# Shaping a minibinder against a DsrE family protein

The target is a DsrE family protein from Candidatus Lokiarchaeota, or possibly one domain of it. Its site centres on a largely hydrophobic helix face, bordered by charged residues, a strand and loops.

Target sequence: MIDSVIIVCDNSPIGKNSAAEAVRLGSGFIALGEIIDCEIIFRGDAVLLFSKHIDPTKVKMDPLDEVVEMADLSDLPISLIDKDLEDLGLMKEDLVDYENLGIISHAEMIKKIEAASTCFRI

Starting binder, 88 residues: GEEELKALEKQLKKIRNGFKSMKEYLKRHGDDEEAAEVFAQLFAQAIEYKRKEGSPSSLILAEELKKKLKEIFELHPELTEKYKKYTQ

Computed backbone of the complex, before any changes:
């Protein structure tokens, strides 16, 4: 049966609603059952959404506060890929404050995907 | 009581909001039959879990979940025969 879901969000946040969609989807999975784990992994340019130095209204990005609030309501784990942050020049202190926000390696992402019942790409 | 009713309404709202995203995903990826089946199976699992709990709130949630599973059949009729037993 399905008891774990990974959502990978790797689309650029500019001109798209991908982050809000991913978080809404993950929150929906958690709301369906108490035995379903869900984690969203942001990679590539998608990690840019979590920089506190970018004004999302100037670049047509999802409203970050809404995304974080939705994730927090469901205790939804969010992970960012370390190398993708590094490639964009982002450090931990540049990131928004969310209790379930983590930084993981590409290798750890692969392990999580392999262990999950299913994986969605948004 | 009043606290139980609030908790039920909150859970119904989360299910409805999450389903909106699932429905949008299926519309955008209309040829992704694998994703549609994953959603149907998740709803089937949730329906059975709520039926086993058996409380009035759980049974109300089960009815909402059955309604959403039927909407998945509207988008992906090929799933109906396998999953329709969970809507009964």
């Amino acid at each position: 049966m399905i008891d774990s879901v990974i959502i990978v969000c790797d689309n650029s946040p500019i001109g798209k609603n991908s982050a809000a969609e991913a978080v809404r989807l993950g929150s929906g999975f958690i709301a369906l059952g108490e035995i379903i784990d869900c984690e969203i992994i942001f990679r590539g340019d998608a990690v840019l959404l979590f920089s506190k130095h970018i004004d999302p209204t100037k670049v047509k990005m999802d409203p970050l506060d809404e995304v974080v609030e939705m994730a927090d309501l469901s205790d939804l784990p969010i992970s960012l890929i370390d190398k993708d942050l590094e490639d964009l020049g982002l450090m931990k202190e540049d990131l928004v404050d969310y209790e379930n926000l983590g930084i993981i390696s590409h290798a750890e992402m692969i392990k999580k995907i392999e262990a999950a019942s299913t994986c969605f790409r948004i | 009581g009043e606290e139980e009713l609030k908790a039920l309404e909150k859970q119904l709202k989360k299910i409805r909001n999450g389903f909106k995203s699932m429905k949008e995903y299926l519309k955008r990826h209309g040829d992704d039959e694998e994703a549609a089946e994953v959603f149907a199976q998740l709803f089937a699992q949730a329906i059975e879990y709520k039926r086993k709990e058996g409380s009035p709130s759980s049974l109300i949630l089960a009815e909402e979940l059955k309604k959403k599973l039927k909407e998945i059949f509207e988008l992906h009729p090929e799933l109906t025969e396998k999953y329709k037993k969970y809507t009964q």

All structures and binding outcomes here are computed, and none comes from an experiment. Each candidate makes one change to the parent sequence, the best binder so far, and is compared with it. Changes carry forward only where stated.

## 1. A35L

Problem: Binder Ala35, in helix 2, only grazes target Phe120. What does leucine do here?

Solution: It is expected to reduce affinity. Leucine rests against Phe120, and binder Tyr25 gains a hydrogen bond to the target's Arg121 backbone. These added contacts do not explain the loss.

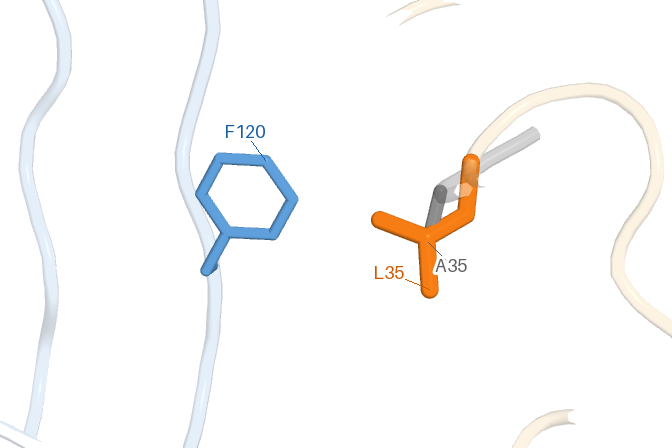
A35L beside target Phe120, with the old side chain gray, the new one orange and target residues blue. Throughout, dashed lines are the polar contacts of just the one model drawn; the text counts only contacts that most of the models share.

## 2. L42A

Problem: Binder Leu42, in helix 2, lies against target Ile2, Phe29 and Ile36. How does alanine compare?

Solution: The result is a predicted gain, and L42A joins the parent sequence. Alanine keeps only the Phe29 contact, while binder Gln11 loses its hydrogen bond to the target's Ala31 backbone. Less bulk may let the helix settle more comfortably.

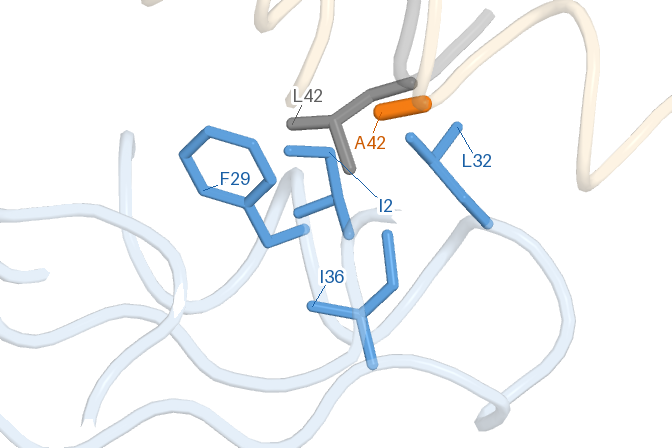
L42A with target Ile2, Phe29, Leu32 and Ile36.

## 3. Q45R

Problem: Binder Gln45, in helix 2, contacts target Met1 and Ile2 and hydrogen-bonds to the latter's backbone. What if it becomes arginine?

Solution: Predicted affinity holds steady. Arginine meets target Met1, Asp3 and Ile35, bonding to the Ile35 backbone, and binder Tyr86 reaches Met1. One backbone bond seems to substitute for the other.

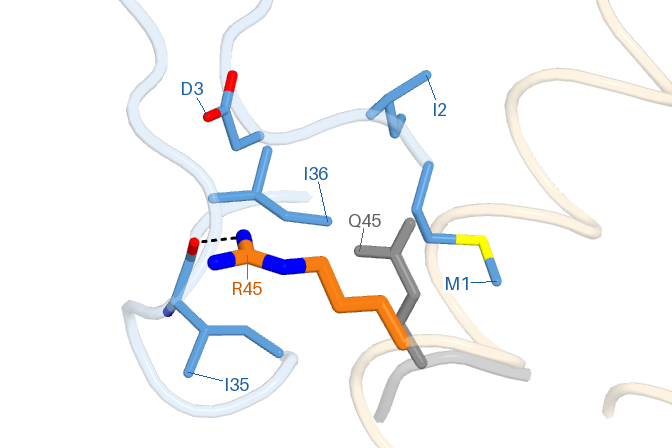
Q45R with target Met1, Ile2, Asp3 and Ile35.

## 4. K50E

Problem: In the current parent sequence, Lys50 of helix 2 just brushes target Gly33. Does reversing its charge matter?

Solution: Little difference is predicted. Glutamate also brushes Gly33. Elsewhere, binder Gln11, Glu24 and Tyr25 gain contacts with target Ala31, Arg24 and Ile122, respectively, without net benefit.

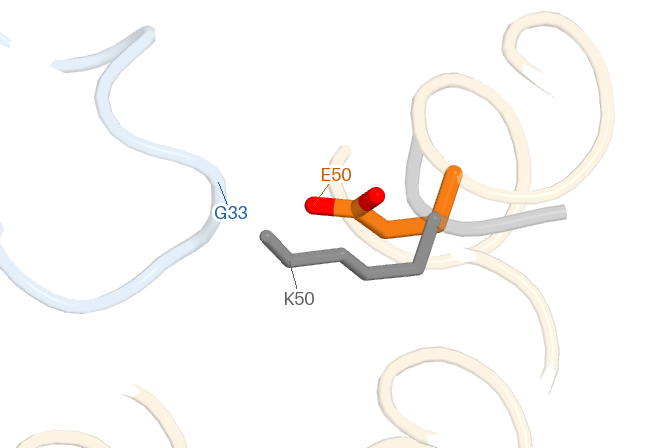
K50E near target Gly33.

## 5. Q45N

Problem: Binder Gln45 still touches target Met1 and bonds to the Ile2 backbone. How does the shorter asparagine fare?

Solution: It brings a predicted loss. Asparagine scarcely reaches either residue and loses the hydrogen bond, though binder Arg28 gains contact with target Arg24. Since glutamine and arginine both serve, length probably matters here.

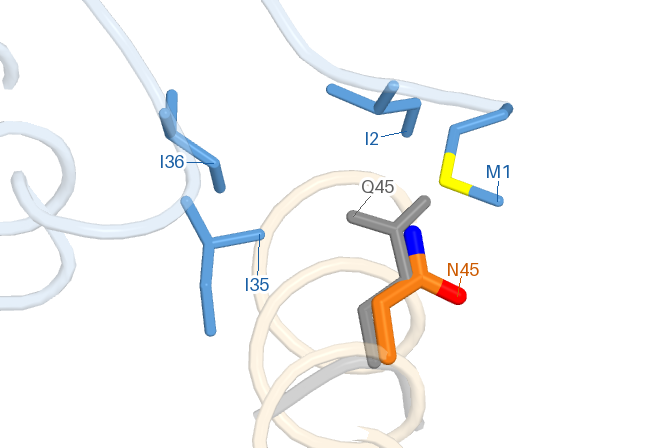
Q45N with target Met1, Ile2, Ile35 and Ile36.

## 6. S21L

Problem: Binder Ser21, in helix 1, sits against target Arg24. What follows from making it leucine?

Solution: The change is expected to enhance affinity and is carried forward. Leucine keeps Arg24 and adds target Ser27 and Met70, while binder Glu24 forms a salt bridge with Arg24. A larger nonpolar side chain likely covers this patch better.

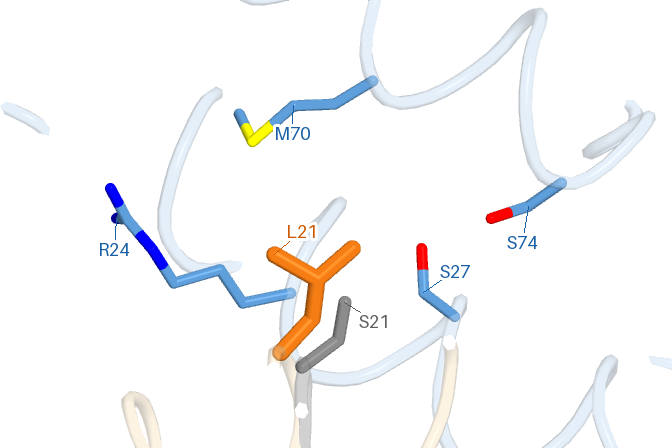
S21L with target Arg24, Ser27, Met70 and Ser74, the old binder overlaid on the new pose.

## 7. Q11I

Problem: Binder Gln11, in helix 1, now only skims target Glu34. What does isoleucine bring?

Solution: Modelled affinity stays level. Isoleucine makes no lasting target contact, suggesting a peripheral position.

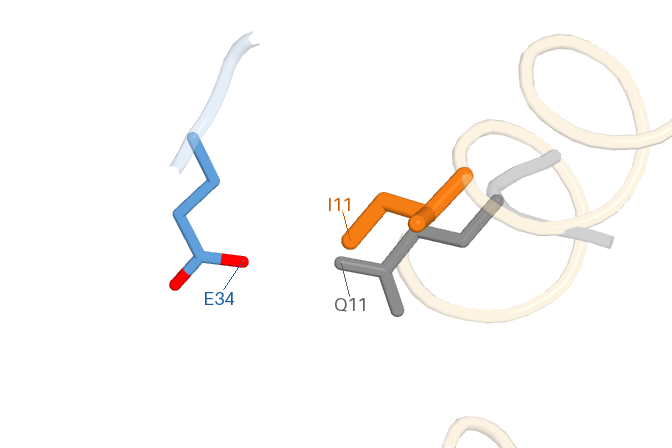
Q11I near target Glu34.

## 8. K50E

Problem: With Leu21 in the binder, its Lys50 forms a salt bridge with target Glu34. What does glutamate do in this setting?

Solution: The prediction is essentially unchanged. The bridge gives way to a pairing of like charges, but binder Glu53 no longer sits near Glu34, which may compensate.

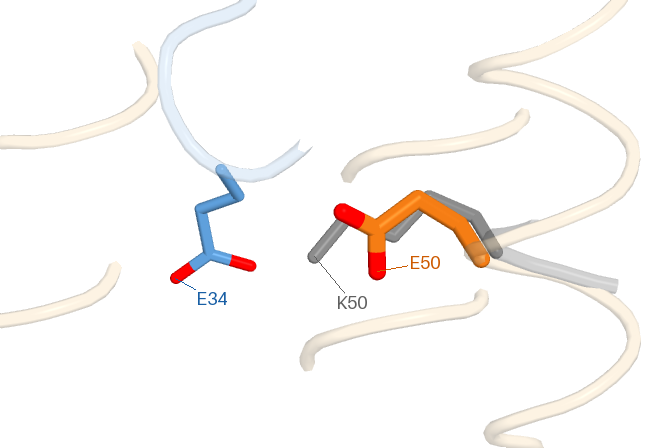
K50E near target Glu34.

## 9. E34Y

Problem: The binder's own Glu34, in helix 2, leans on target Phe120. How does tyrosine compare?

Solution: Expected affinity is similar. Tyrosine keeps that contact and hydrogen-bonds to target Thr118, perhaps merely replacing a bond to water.

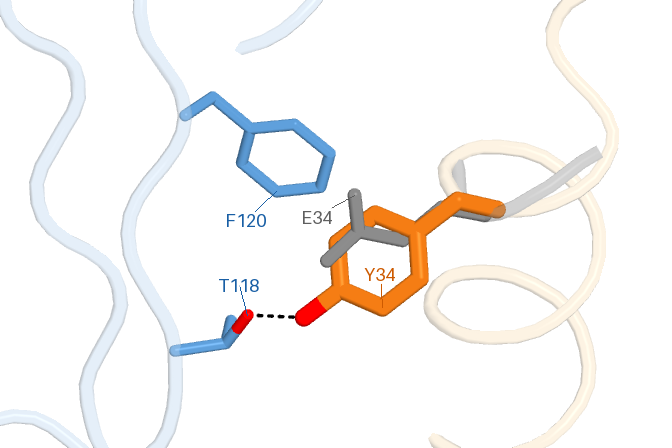
E34Y with target Thr118 and Phe120.

## 10. A46S

Problem: Binder Ala46, in helix 2, nestles against target Leu32. What happens when serine adds a hydroxyl?

Solution: The candidate is predicted to bind about as well. Serine lightly touches target Leu32 and Ile35, so either small residue appears to fit.

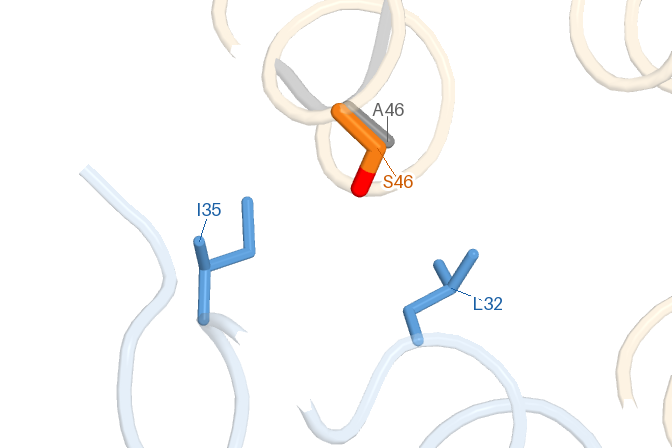
A46S with target Leu32 and Ile35.

## 11. M22K

Problem: Binder Met22, in helix 1, lies over target Gly28. What is the effect of lysine?

Solution: The predicted loss is large. The binder cannot be placed reliably, so its new contacts are unknown. Burying a charge against this hydrophobic face is the likely cost.

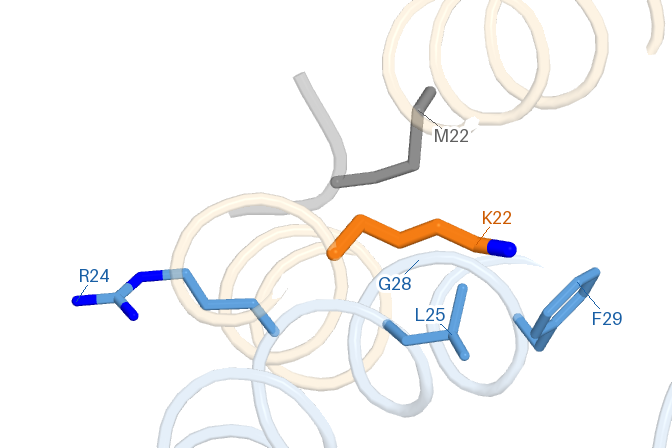
M22K overlaid on the earlier pose, with target Arg24, Leu25, Gly28 and Phe29.

## 12. Y25A

Problem: Binder Tyr25, in helix 1, spans target Glu21, Arg24, Leu25 and Ile122. How does alanine fare?

Solution: This change is expected to reduce affinity. Alanine retains only Arg24 and Leu25, and binder His29 loses its hydrogen bond to Glu21. The ring probably supplies useful coverage beyond a methyl group's reach.

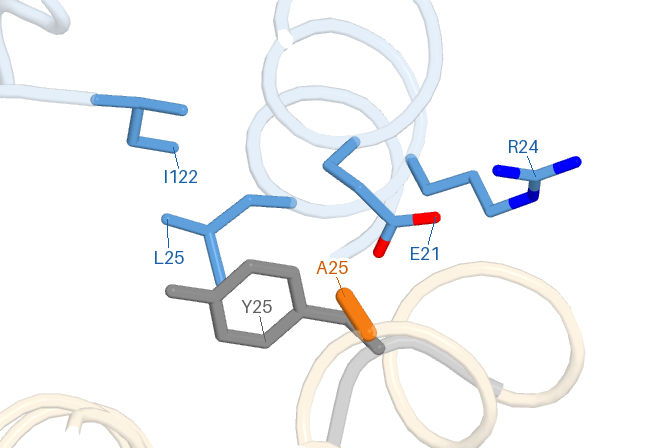
Y25A with target Glu21, Arg24, Leu25 and Ile122.

## 13. I15V

Problem: Binder Ile15, in helix 1, makes glancing contact with target Ala31. Does valine alter anything?

Solution: No clear shift is predicted. Valine's contact is equally faint, so the removed carbon presumably contributes little.

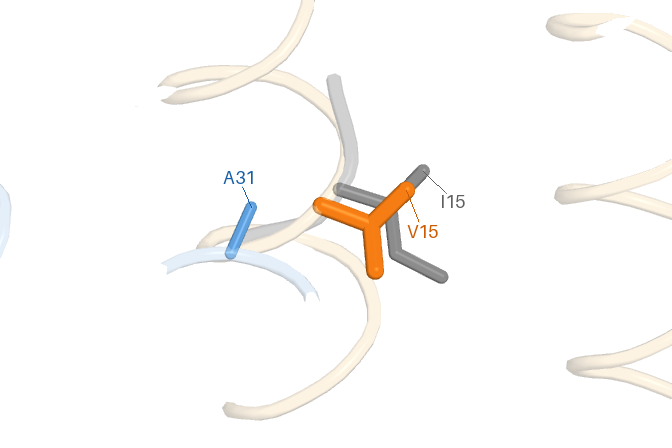
I15V near target Ala31.

## 14. F39Y

Problem: Binder Phe39, in helix 2, contacts target Leu25, Gly28 and Phe29. What does tyrosine do?

Solution: Computed affinity is about the same. The ring keeps its neighbours and adds a hydrogen bond to the Leu25 backbone, which may only repay the cost of burying a hydroxyl.

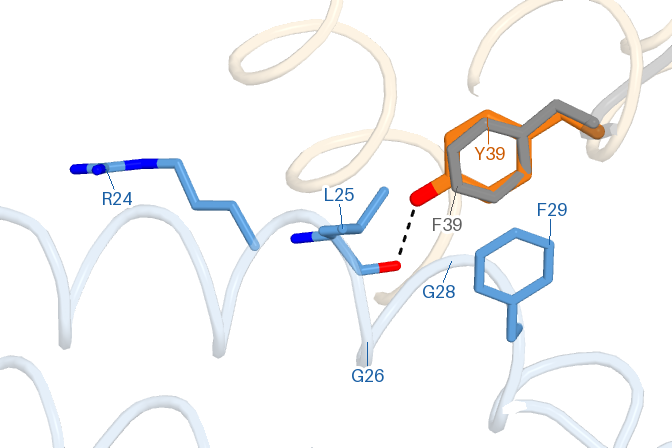
F39Y with target Leu25, Gly28, Phe29 and nearby residues.

## 15. Q41E

Problem: Binder Gln41, in helix 2, rests on target Ile2. What if it becomes glutamate?

Solution: The change is predicted to be neutral. The Ile2 contact persists, probably because the two side chains share a shape.

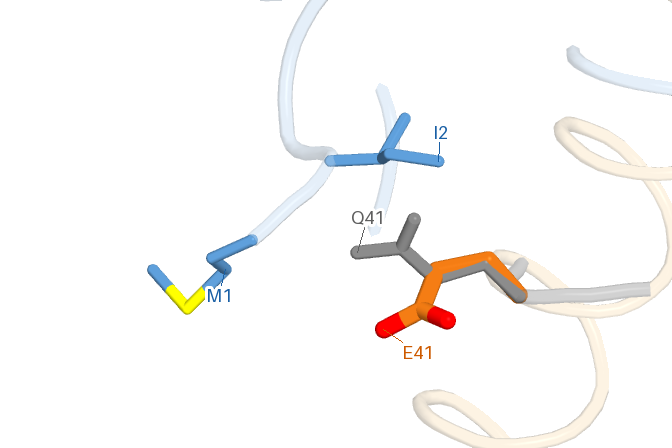
Q41E with target Met1 and Ile2.

## 16. L21I

Problem: Binder Leu21 covers target Arg24, Ser27 and Met70. How does its isomer compare?

Solution: Isoleucine is expected to bind comparably. It loses Met70, and binder Glu24 now touches Arg24 without a salt bridge. Nonpolar coverage of Arg24 and Ser27 may be what counts.

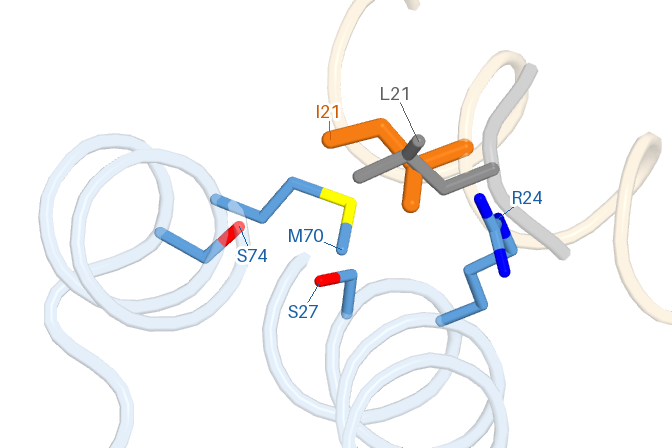
L21I with target Arg24, Ser27, Met70 and Ser74.

## 17. E24N

Problem: Binder Glu24, in helix 1, makes a salt bridge with target Arg24. What happens with uncharged asparagine?

Solution: Predicted affinity hardly moves. Asparagine only grazes Arg24, suggesting that the bridge adds little.

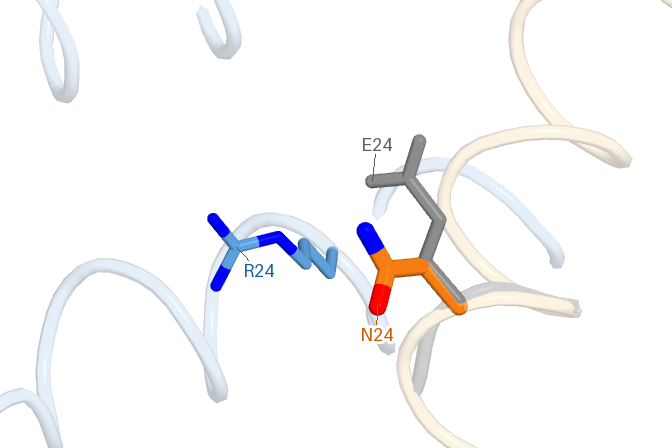
E24N beside target Arg24.

## 18. Q11A

Problem: Binder Gln11 remains in faint contact with target Glu34. What does alanine do there?

Solution: Neither gain nor loss is predicted. Alanine has no stable target partner, and binder Arg28 loses its packing against target Glu21. As with isoleucine, the side chain here seems unimportant.

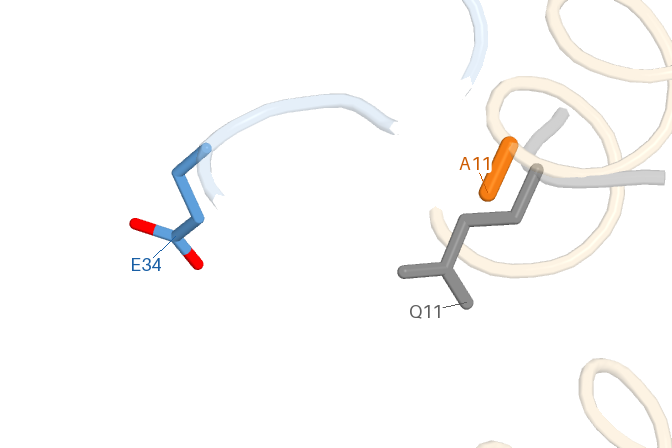
Q11A near target Glu34.

## 19. F39A

Problem: Binder Phe39 lies against target Leu25, Gly28 and Phe29. How does alanine compare?

Solution: It gives a predicted gain and is kept. Alanine just skims Phe29, but binder Gly18 and Met22 form backbone-to-backbone hydrogen bonds with target Gly28 and Arg24, respectively. Met22 also meets Leu25, while binder Arg28 loses its packing against target Glu21. Removing the ring, which tyrosine retains, may let helix 1 approach more closely.

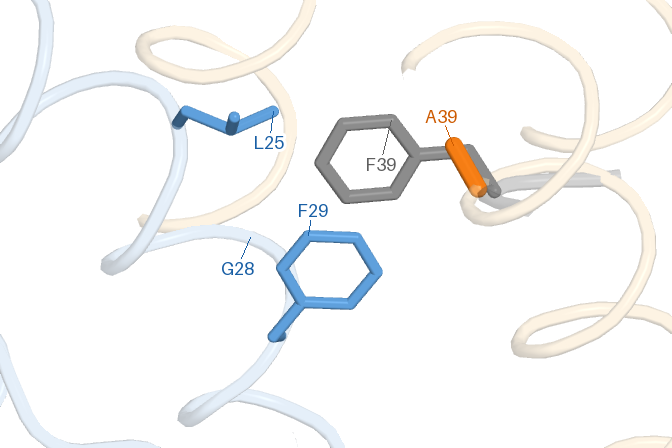
F39A with target Leu25, Gly28 and Phe29.

## What this target wants from a binder

The best design combines L42A, S21L and F39A, for a large predicted gain over the start.

Final sequence: GEEELKALEKQLKKIRNGFKLMKEYLKRHGDDEEAAEVAAQAFAQAIEYKRKEGSPSSLILAEELKKKLKEIFELHPELTEKYKKYTQ

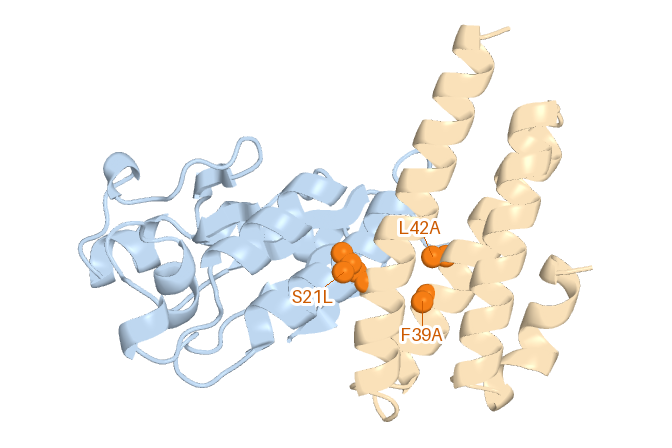
The final complex, with the target pale blue, the binder pale orange and the changed side chains as orange spheres.

The predictions favor a nonpolar face on binder helix 1, set close against the target helix around Arg24, Leu25 and Gly28. That means leucine or isoleucine at binder position 21, methionine at 22 and the broad ring of tyrosine at 25.

On binder helix 2, they favor alanine at 39 and 42, facing target Phe29, and at 35, facing target Phe120. Larger residues at these positions make more contact themselves yet are predicted to bind less well. Binder position 45 suits a polar side chain long enough to bond to the target backbone, such as glutamine or arginine.

The changes to avoid are lysine at 22 above all, then alanine at 25, asparagine at 45 and leucine at 35. Salt bridges from binder positions 24 and 50, and added hydrogen bonds from 34 and 39, make little predicted difference. Close fit appears to matter more.